# Designing an antibody around a lysine-rich patch on a bacterial transcriptional regulator

One lysine sits in the middle of this site, and the antibody reaches it from both chains: an acidic light-chain residue pairs with its charge, while heavy-chain side chains lie along its length. The target is a transcriptional regulator from Ignatzschineriaceae, and the sequence shown may be only one domain of it. Every complex here is a computer prediction, and each design is judged from that predicted structure, not from a laboratory measurement.

Target sequence: MQLSKFTDLGIRVLLLLSGTTDKTLTIADVADRLSVSKNHLTKIVHFMSKQKWVSTIRGKNGGIQLANSPESYKVGYLIRVLEESLHTNHGIVNCHTPRCVLTPACRLPFLLNAAMNQFYSHLDQYSLQDILSYPIEHIIPLKIN

Starting antibody, heavy and light variable domains: VH: QVQLQESGPGLVAPSQSLSITCTVSGFSLTNYSINWVRQPPGKGLEWLGMIDARGKKYYNSALKSRLSISKDNSKSQVFLKMNSLHTDDTARYYCARVQFLFMAYWGQGTTVTVSS VL: DIVLTQSPASLSASVGETVTITCRASGNPNLQFAWYQQKQGKSPQLLVYYTYSLMDGVPSRFSGSGSGTQYSLKINSLQPDDFGSYYCQHDSEDRVTFGGGTKLEIK

The two are predicted to dock like this:
């Protein structure tokens, strides 16, 4: 299984912001540091602002920051929300198109959902604070001015 | 130990302004969001607004024209101001700190009665 | 604005019973959903955050569930300390919204 590009970008933005909590980054700064298009970045930042995960401040000294300390963001929750934002029917298996004749007796959707809940529960032992093994300024240039 | 304590005027006349102070300890206001919630007697909870760790403010749209939230990080205080009070603004007013994006720590609340 | 329809508004149950409180959102909260308990005369206490996660110290007989617009709090084997009021809450866009509450009373 592989995380979606939307989720991967979202987590990378949040990790960058967790390493720069004392500074405000613009959309352009983040796009440059992560080597992604501003259009894709604007969509993910808009989504995360709606979740109140990030604080967006307008004006000359404005930009994007985490809305809370990095330890407030549990990894399983973040990934689950980002992945589920992409699906309207939320099934791991499609029992409806075409409709499965085994549906009345089949427990597979229940078992898979239970396993996914354990997957996210395990990841919720970790926060954004726990992901980076050393200070981010050693990896990504910080805004100097 | 995380603590929040609300301090307000108790009794206020209609059309006047309400000012409530939330004094916090055991954490820094630069790291956590603070919400304001009220509860009229015998009724449910109503969210008033929030100020996040960075100072960005959010307000209940129905009350936005009458509300102002601010904070002083160095004094560990968050302030709620509400103008043009009505008798239905009578309620217990709480401040609450976010953890895991939800209101994990609450003050005991302060009762404000709007009456002539 | 997003509306939370919490049901039932009032519920009577005996110690040892299992009860379920439900909350339906008018829009998708994206699992930004919580449950609070409020005992008479006390401040609310967070029980469940992220739809499923129990706060430290909350007994495992409490469980949260939900997806899309439908969310539930289940309390197995009710204890005397579980009686009080319960509120759902979601957080979406720039809003925080509470449900109307459920008063859980001893039968």
């Amino acid at each position: 299984m592989q995380l979606s590009k939307f989720t991967d970008l979202g987590i990378r933005v949040l990790l960058l912001l967790s390493g720069t909590t004392d500074k405000t980054l613009t959309i352009a700064d983040v796009a440059d540091r992560l080597s992604v298009s501003k259009n894709h970045l604007t969509k993910i930042v808009h989504f995360m602002s709606k979740q109140k995960w990030v604080s967006t401040i307008r004006g000359k000294n404005g930009g994007i920051q985490l809305a809370n300390s990095p330890e407030s963001y549990k990894v399983g929750y973040l990934i689950r929300v980002l992945e589920e934002s992409l699906h309207t029917n939320h099934g791991i298996v499609n029992c409806h198109t075409p409709r499965c004749v085994l549906t009345p007796a089949c427990r597979l959707p229940f078992l898979l959902n239970a396993a996914m809940n354990q997957f996210y529960s395990h990841l919720d032992q970790y926060s954004l604070q726990d992901i980076l093994s050393y200070p981010i300024e050693h990896i990504i240039p910080l805004k100097i001015n | 130990q995380v603590q929040l304590q609300e301090s307000g005027p108790g009794l206020v006349a209609p059309s006047q302004s309400l000012s409530i102070t939330c004094t916090v300890s055991g954490f820094s206001l630069t790291n956590y969001s603070i919400n304001w919630v009220r509860q009229p007697p015998g009724k449910g909870l109503e969210w008033l607004g929030m100020i996040d760790a960075r100072g960005k403010k959010y307000y209940n749209s129905a009350l936005k024209s009458r509300l102002s939230i601010s904070k002083d990080n160095s004094k560990s205080q968050v302030f709620l101001k509400m103008n043009s009070l009505h008798t239905d603004d009578t309620a217990r007013y709480y401040c609450a700190r976010v953890q895991f994006l939800f209101m994990a720590y609450w003050g005991q609340g302060t009762t404000v009665t709007v009456s002539s | 604005d997003i509306v939370l329809t919490q049901s039932p508004a009032s519920l009577s149950a005996s110690v040892g019973e299992t009860v379920t409180i439900t909350c339906r959102a008018s829009g998708n909260p994206n699992l930004q959903f919580a449950w609070y308990q409020q005992k008479q005369g006390k401040s609310p206490q967070l029980l469940v955050y992220y739809t499923y996660s129990l706060m430290d110290g909350v007994p495992s007989r409490f469980s949260g569930s939900g997806s899309g617009t439908q969310y539930s709090l289940k309390i197995n084997s009710l204890q005397p300390d579980d009686f009080g009021s319960y509120y759902c809450q979601h957080d979406s866009e720039d809003r925080v919204t509470f449900g109307g509450g459920t008063k859980l009373e001893i039968k």

Residues are numbered sequentially along each chain as shown. The central lysine is the target's Lys52. In the starting model, light-chain Asp91 forms a salt bridge with it, and heavy-chain Met50 and Tyr58 lie against it. To one side, heavy-chain Arg54, Asp52 and Lys56 reach a strand region around the target's Ser55, Thr56 and Gln65. To the other, heavy-chain Leu101 and light-chain Tyr50 meet the target's Tyr77, and the first light-chain loop approaches Arg80 and Glu84. Each design below edits the parent sequence, meaning the best one so far.

1. The first design combines light-chain Tyr50Arg + light-chain Arg95His. Tyr50, in the second light-chain loop, hydrogen-bonds to the backbone of the target's Ser72 and lies against Lys74 and Tyr77. Arg95, in the third loop, makes only slight contact with Lys52. The pair is predicted to be strongly damaging, and the parent sequence stays as it was. The model no longer settles on a trustworthy placement, so no new contacts can be read. A likely factor is the loss of tyrosine's aromatic ring beside Lys74 and Tyr77.

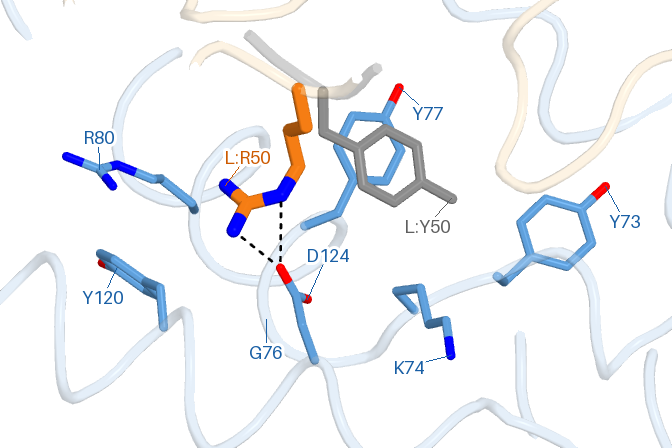
Light-chain Tyr50Arg beside the target's Lys74 and Tyr77, with the old side chain in gray, the new one in orange and the target's residues in blue. In every panel, a dashed line is a polar contact in that particular model; the discussion ignores those that don't recur across predictions.

2. Next come heavy-chain Ser33Arg + light-chain Tyr50Leu + light-chain Ser53Thr. Ser33, in the first heavy-chain loop, hydrogen-bonds to the target's Asn68 through both backbone and side chain. Tyr50 has the contacts just described, and Ser53 only grazes Asp124. By the model, this design is far less likely to bind, and none of the edits is kept. Again there is no reliable pose to inspect. Leucine is greasy but not aromatic, and arginine is much bulkier than serine; either change could contribute, and the design cannot separate them.

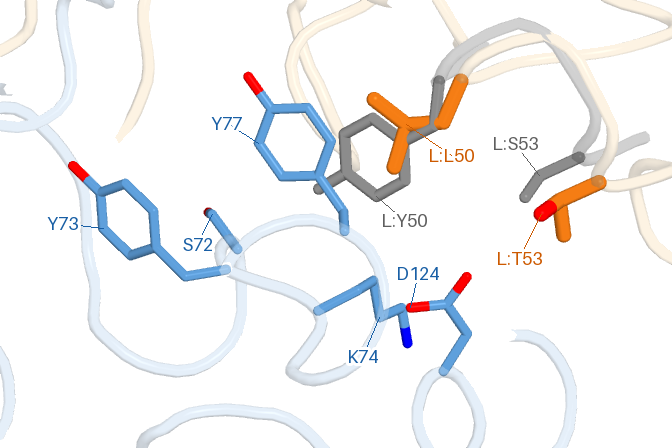
Light-chain Tyr50Leu and Ser53Thr near the target's Lys74, Tyr77 and Asp124.

3. This design carries heavy-chain Tyr32Lys + heavy-chain Val98Lys. Tyr32, in the first loop, hydrogen-bonds to the target's Glu71, while Val98, at the start of the third, sits at the edge of contact with Asn68. The design underperforms by a wide margin in silico, so the parent sequence is unchanged. With no dependable pose, the contacts cannot say why. A lysine might be expected to attract Glu71, so charge at that position is not an obvious explanation; losing tyrosine's ring is one possibility.

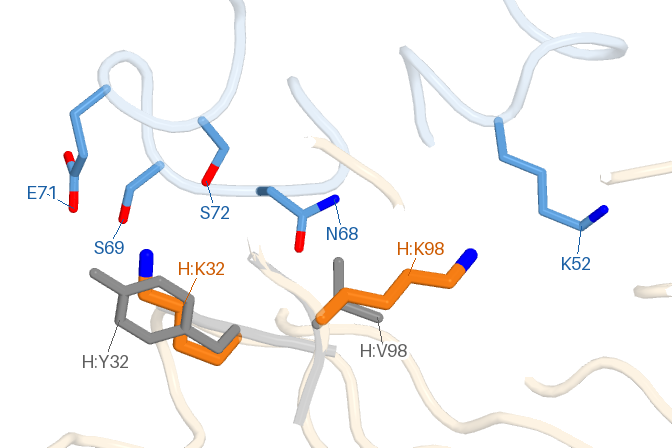
Heavy-chain Tyr32Lys and Val98Lys, laid onto the earlier design's pose, near the target's Asn68 and Glu71.

4. Heavy-chain Phe100Tyr + light-chain Leu31Ile are tried together. Phe100, in the third heavy-chain loop, lies against the target's Lys74; Leu31, in the first light-chain loop, lies against Arg80 and Glu84. Predicted binding is improved, and both edits are carried forward. Tyr100 keeps the Lys74 contact, while Ile31 keeps Arg80 and exchanges Glu84 for Val81. Elsewhere, light-chain Tyr50 now reaches Asp124, and light-chain Asp94 gains a backbone-to-backbone hydrogen bond with Lys50, though Glu93 loses its backbone bond to Lys52. Isoleucine's move from an acidic neighbor to a greasy one may help, but the two edits are not separated.

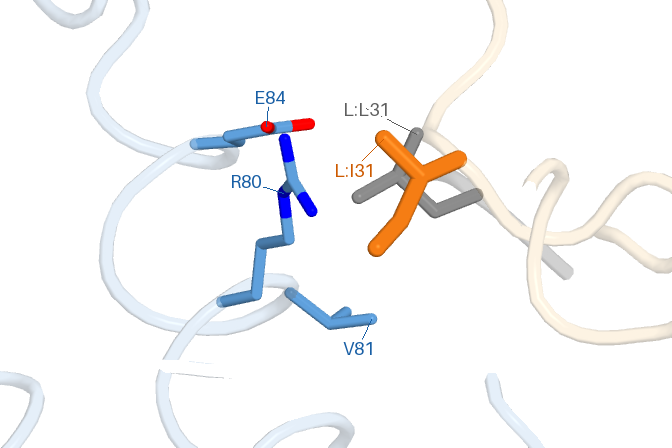
Light-chain Leu31Ile beside the target's Arg80, Val81 and Glu84.

5. The new parent sequence receives light-chain Tyr52Phe + light-chain Asp94Pro. Tyr52, in the second loop, lies against the target's Arg80. Asp94, in the third, holds the backbone-to-backbone hydrogen bond with Lys50. The pair is predicted to be deleterious, and neither edit is adopted. Phe52 still covers Arg80, but Pro94 loses the Lys50 bond and only skims Lys52, while neighboring Arg95 drops its backbone bond to Lys52. Proline's restricted backbone is a plausible cause of those losses.

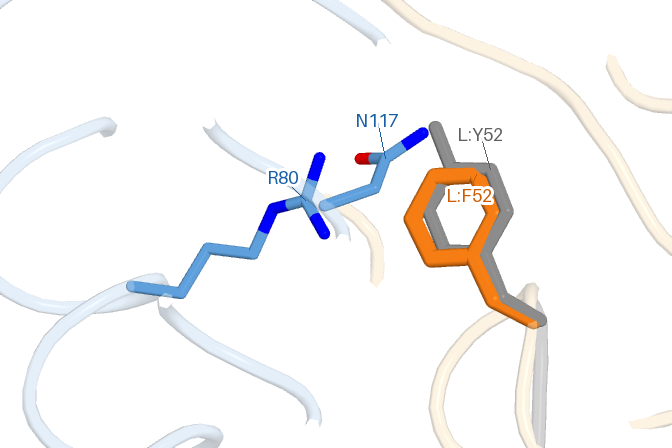
Light-chain Tyr52Phe next to the target's Arg80.

6. Here the edits are heavy-chain Lys56Val + light-chain Ile31Asn. Lys56, in the second heavy-chain loop, hydrogen-bonds to the target's Thr56; Ile31 lies against Arg80 and Val81. This design is less likely to bind, by the model, and the parent sequence holds. Val56 now rests on Ser55 without the hydrogen bond, and Asn31 replaces its greasy contacts with a hydrogen bond to Glu84. Both positions thus trade one kind of contact for another, perhaps a poorer match to their surroundings.

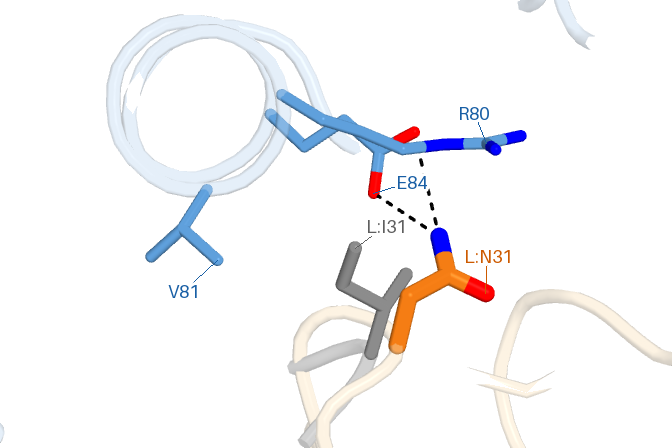
Light-chain Ile31Asn near the target's Arg80, Val81 and Glu84.

7. Three edits arrive at once: heavy-chain Gln99Lys + light-chain Gln32Lys + light-chain Ser53Arg. Gln99, in the third heavy-chain loop, has no steady target contact. Gln32, in the first light-chain loop, hydrogen-bonds to and lies against the target's Tyr77, and Ser53 barely reaches Asp124. The design outperforms its parent in silico, and all three edits are carried forward. Lys32 hydrogen-bonds to Gln51 and lies against Tyr77 and Val81; Arg53 now rests against Asp124; heavy-chain Phe102 also gains contact with Tyr77. Opposite charges at Arg53 and Asp124 probably suit each other, though their share of the gain is unknown.

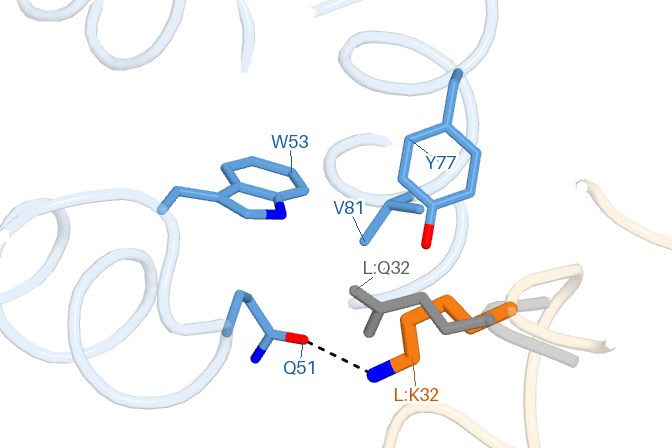
Light-chain Gln32Lys among the target's Gln51, Tyr77 and Val81.

8. Light-chain Asn28Ala + light-chain Arg53Asp follow. Asn28, in the first loop, has no steady target contact, whereas Arg53 lies against the target's Asp124. Predicted binding is reduced, so Asn28 and Arg53 remain. Asp53 still touches Asp124, but now places like charges close together, a likely source of repulsion. Farther away, heavy-chain Lys56 loses its contacts with Ser55 and Thr56, and Phe102 loses Tyr77, despite a regained backbone bond from light-chain Glu93 to Lys52.

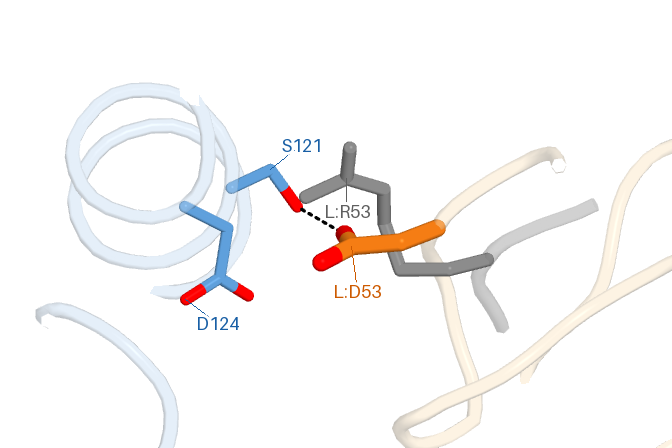
Light-chain Arg53Asp facing the target's Asp124.

9. This design joins heavy-chain Asn31Ser + heavy-chain Leu101Phe + light-chain Arg95Pro. Asn31, in the first heavy-chain loop, shares a backbone-to-backbone hydrogen bond with the target's Ser69 and lies against it. Leu101, in the third, sits on Tyr73 and Tyr77, and Arg95 makes a backbone hydrogen bond to Lys52. Together the edits are predicted to be damaging and are set aside. Ser31 keeps only the backbone bond, Pro95 loses steady contact, and Phe101 adds Trp53 to its two tyrosines. Light-chain Asp94 gains a salt bridge with Lys52, but heavy-chain Phe102 leaves Tyr77 and light-chain Asn30 leaves Val81. Perhaps the larger ring at 101 costs more nearby than it gains.

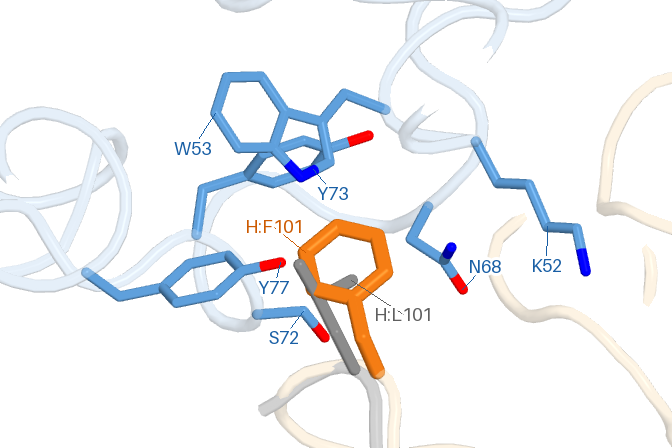
Heavy-chain Leu101Phe, from the design with Asn31Ser and Arg95Pro, near the target's Trp53, Tyr73 and Tyr77.

10. Heavy-chain Lys57Thr + heavy-chain Leu101Phe come next. Lys57, in the second loop, has no steady target contact; Leu101 still bridges the target's Tyr73 and Tyr77. In silico, the design underperforms, leaving the parent sequence in place. Phe101 again adds Trp53, while Phe102 loses Tyr77, light-chain Asn30 loses Val81, and light-chain Asp94 loses its backbone bond with Lys50. The pattern again fits a bulky ring disturbing its neighbors, although Lys57Thr cannot be excluded.

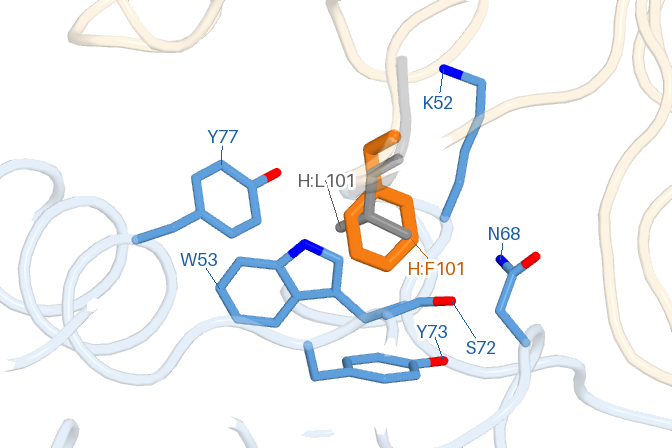
Heavy-chain Leu101Phe, from the design with Lys57Thr, near the target's Trp53, Tyr73 and Tyr77.

11. The next set is heavy-chain Asp52Tyr + light-chain Ile31Arg + light-chain Ser92Arg. Asp52, in the second heavy-chain loop, hydrogen-bonds to the target's Ser55 and lies against Ala67. Ile31 covers Tyr77 and Arg80, and Ser92, in the third light-chain loop, makes a backbone hydrogen bond to Lys52. The model rates this design far less likely to bind, and no edit is retained. It offers no confident arrangement to examine. Adding arginines near Arg80 and Lys52 could create charge repulsion, but the share of each edit is unresolved.

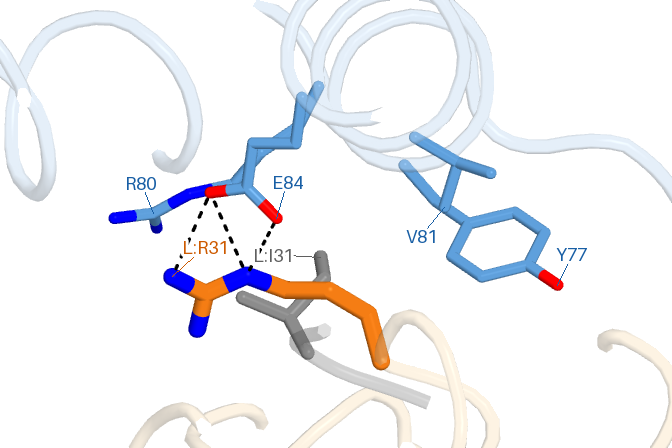
Light-chain Ile31Arg near the target's Tyr77 and Arg80.

12. Heavy-chain Asn31Ser + heavy-chain Leu101Phe now appear without a light-chain edit. Asn31 touches the target's Ser69 through backbone bonding and packing; Leu101 covers Tyr73 and Tyr77. The pair is predicted to be deleterious, and the parent sequence is retained. Ser31 preserves the backbone bond but not the packing, and Phe101 again reaches Trp53. Light-chain Glu93 gains a backbone bond to Lys52, yet the contacts of Phe102 with Tyr77, Asn30 with Val81 and Asp94 with Lys50's backbone disappear. Serine's smaller side chain may explain the thinner Ser69 contact.

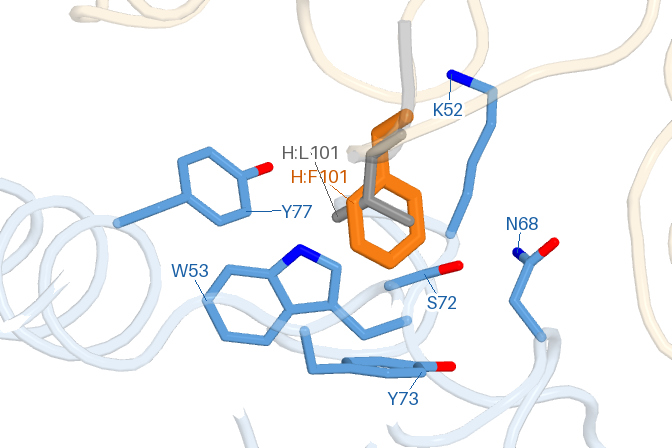
Heavy-chain Leu101Phe, from the design with Asn31Ser alone, near the target's Trp53, Tyr73 and Tyr77.

13. Heavy-chain Leu101Met + light-chain Lys32Asn are paired here. Leu101 rests on the target's Tyr73 and Tyr77; Lys32 hydrogen-bonds to Gln51 and lies against Tyr77 and Val81. Predicted binding is reduced, and both original residues stay. Met101 keeps both tyrosines, while Asn32 hydrogen-bonds to Gln51 and Tyr77 but no longer reaches Val81. Asparagine's shorter side chain may account for that lost contact. Phe102 and light-chain Asn30 also lose their partners, Tyr77 and Val81.

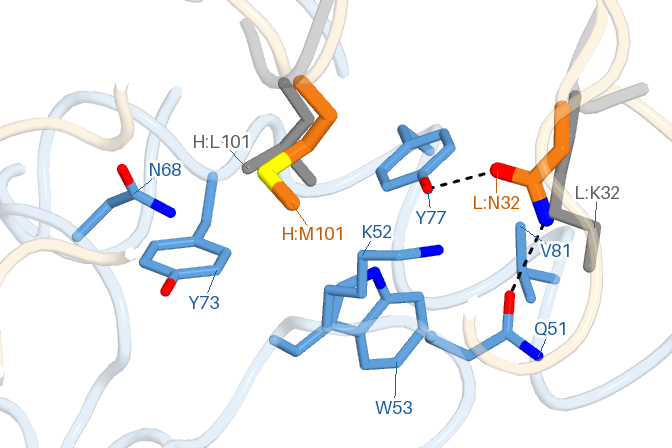
Heavy-chain Leu101Met and light-chain Lys32Asn around the target's Gln51, Tyr73, Tyr77 and Val81.

14. Heavy-chain Asn31Ser returns with light-chain Ile31Leu, making the design heavy-chain Asn31Ser + light-chain Ile31Leu. The heavy-chain residue bonds to and packs against the target's Ser69; the light-chain one covers Tyr77 and Arg80. By the model, the design is less likely to bind, so the parent sequence carries on. Ser31 keeps just the backbone bond. Leu31 keeps its contacts and adds Val81, but Asn30 and Lys32 both let go of that same valine, and Phe102 loses Tyr77. Leucine's different shape may be crowding its neighbors.

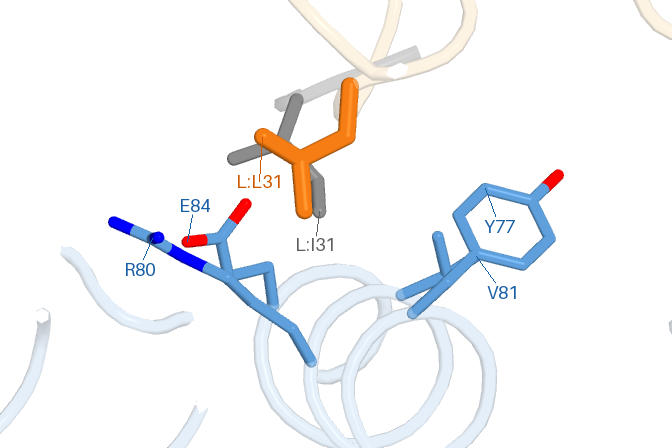
Light-chain Ile31Leu beside the target's Tyr77, Arg80 and Val81.

15. Heavy-chain Asn31Tyr + heavy-chain Val98Ser are tested together. Asn31 holds the target's Ser69, and Val98 lies at the fringe near Asn68. The design is predicted to be severely damaging, and neither edit advances. Yet Tyr31 retains both kinds of contact with Ser69, and Ser98 remains at the fringe. Phe102, light-chain Asn30 and light-chain Asp94 lose packing against Tyr77, Val81 and Lys50, respectively. These contacts do not fully explain so large a drop.

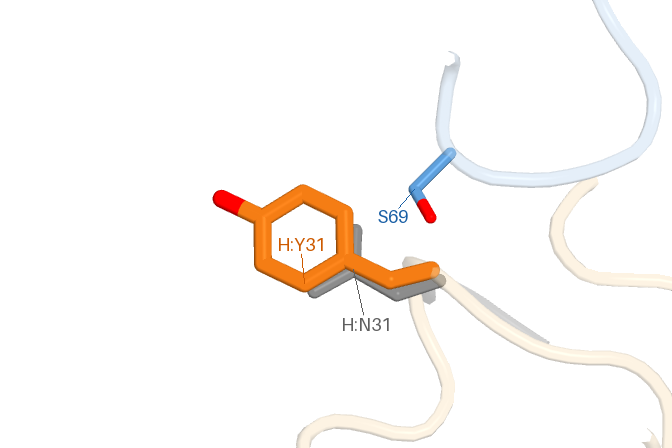
Heavy-chain Asn31Tyr against the target's Ser69.

16. This design contains heavy-chain Asn31Ser + heavy-chain Leu101Phe + heavy-chain Phe102Val. Asn31 meets the target's Ser69, Leu101 covers Tyr73 and Tyr77, and Phe102 also lies against Tyr77. The combination underperforms in silico and is not kept. Ser31 holds the backbone bond, Phe101 adds Trp53, and Val102 has no steady target contact. Light-chain Asn30 loses Val81, and Asp94 loses both its backbone bond and its packing with Lys50. Valine's small, nonaromatic side chain plausibly explains the missing Tyr77 contact.

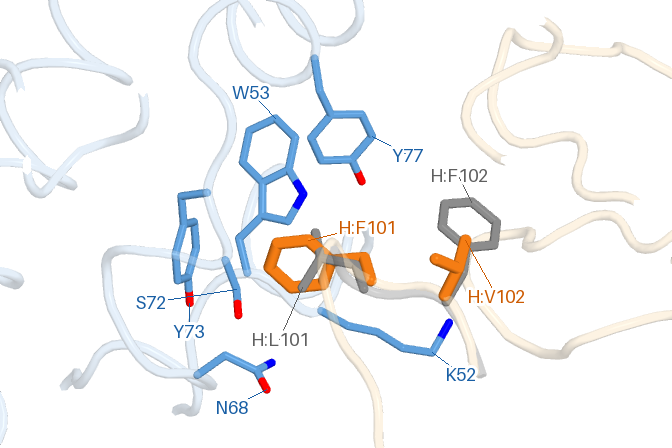
Heavy-chain Leu101Phe and Phe102Val near the target's Trp53, Tyr73 and Tyr77.

The best design overall is the seventh, which carries heavy-chain Phe100Tyr and Gln99Lys with light-chain Leu31Ile, Gln32Lys and Ser53Arg. It is predicted to outperform the starting antibody by a large margin.

Final antibody, heavy and light variable domains: VH: QVQLQESGPGLVAPSQSLSITCTVSGFSLTNYSINWVRQPPGKGLEWLGMIDARGKKYYNSALKSRLSISKDNSKSQVFLKMNSLHTDDTARYYCARVKYLFMAYWGQGTTVTVSS VL: DIVLTQSPASLSASVGETVTITCRASGNPNIKFAWYQQKQGKSPQLLVYYTYRLMDGVPSRFSGSGSGTQYSLKINSLQPDDFGSYYCQHDSEDRVTFGGGTKLEIK

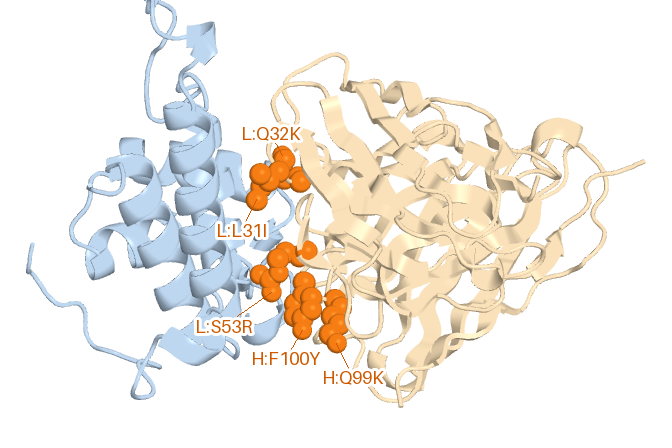
The whole final complex, with the target in pale blue, the antibody in pale orange and the side chains that differ from the start as orange spheres.

What does this target want from a binder? The predictions favor acidic light-chain residues over its lysines: in the final model, Asp91 pairs with Lys52 and Asp94 with Lys50. Backbone bonds from the same loop add support, so proline at 94 or 95 looks risky, though neither was tested alone. Around the target's Tyr77, the favored set is Leu101 and Phe102 on the heavy chain, with Tyr50, Ile31 and Lys32 on the light chain. Phenylalanine at 101 gained Trp53 each time, but every design carrying it fared worse, always alongside another edit. At light-chain 31, isoleucine is favored over leucine, asparagine and arginine, with the same caveat. Tyr50 is best left aromatic, since both designs that replaced it fell sharply.

Near the target's Asp124, a positive residue such as Arg53 suits better than a negative one. On the heavy chain, Tyr32 with Glu71, Ser33 with Asn68, and Asp52, Arg54 and Lys56 along the strand region are contacts worth preserving, although Arg54 was never varied. Asn31 also appears worth keeping beside Ser69: serine and tyrosine both came with weaker predictions, but never on their own. Above all, the predictions favor matching charge and shape locally over simply adding contacts.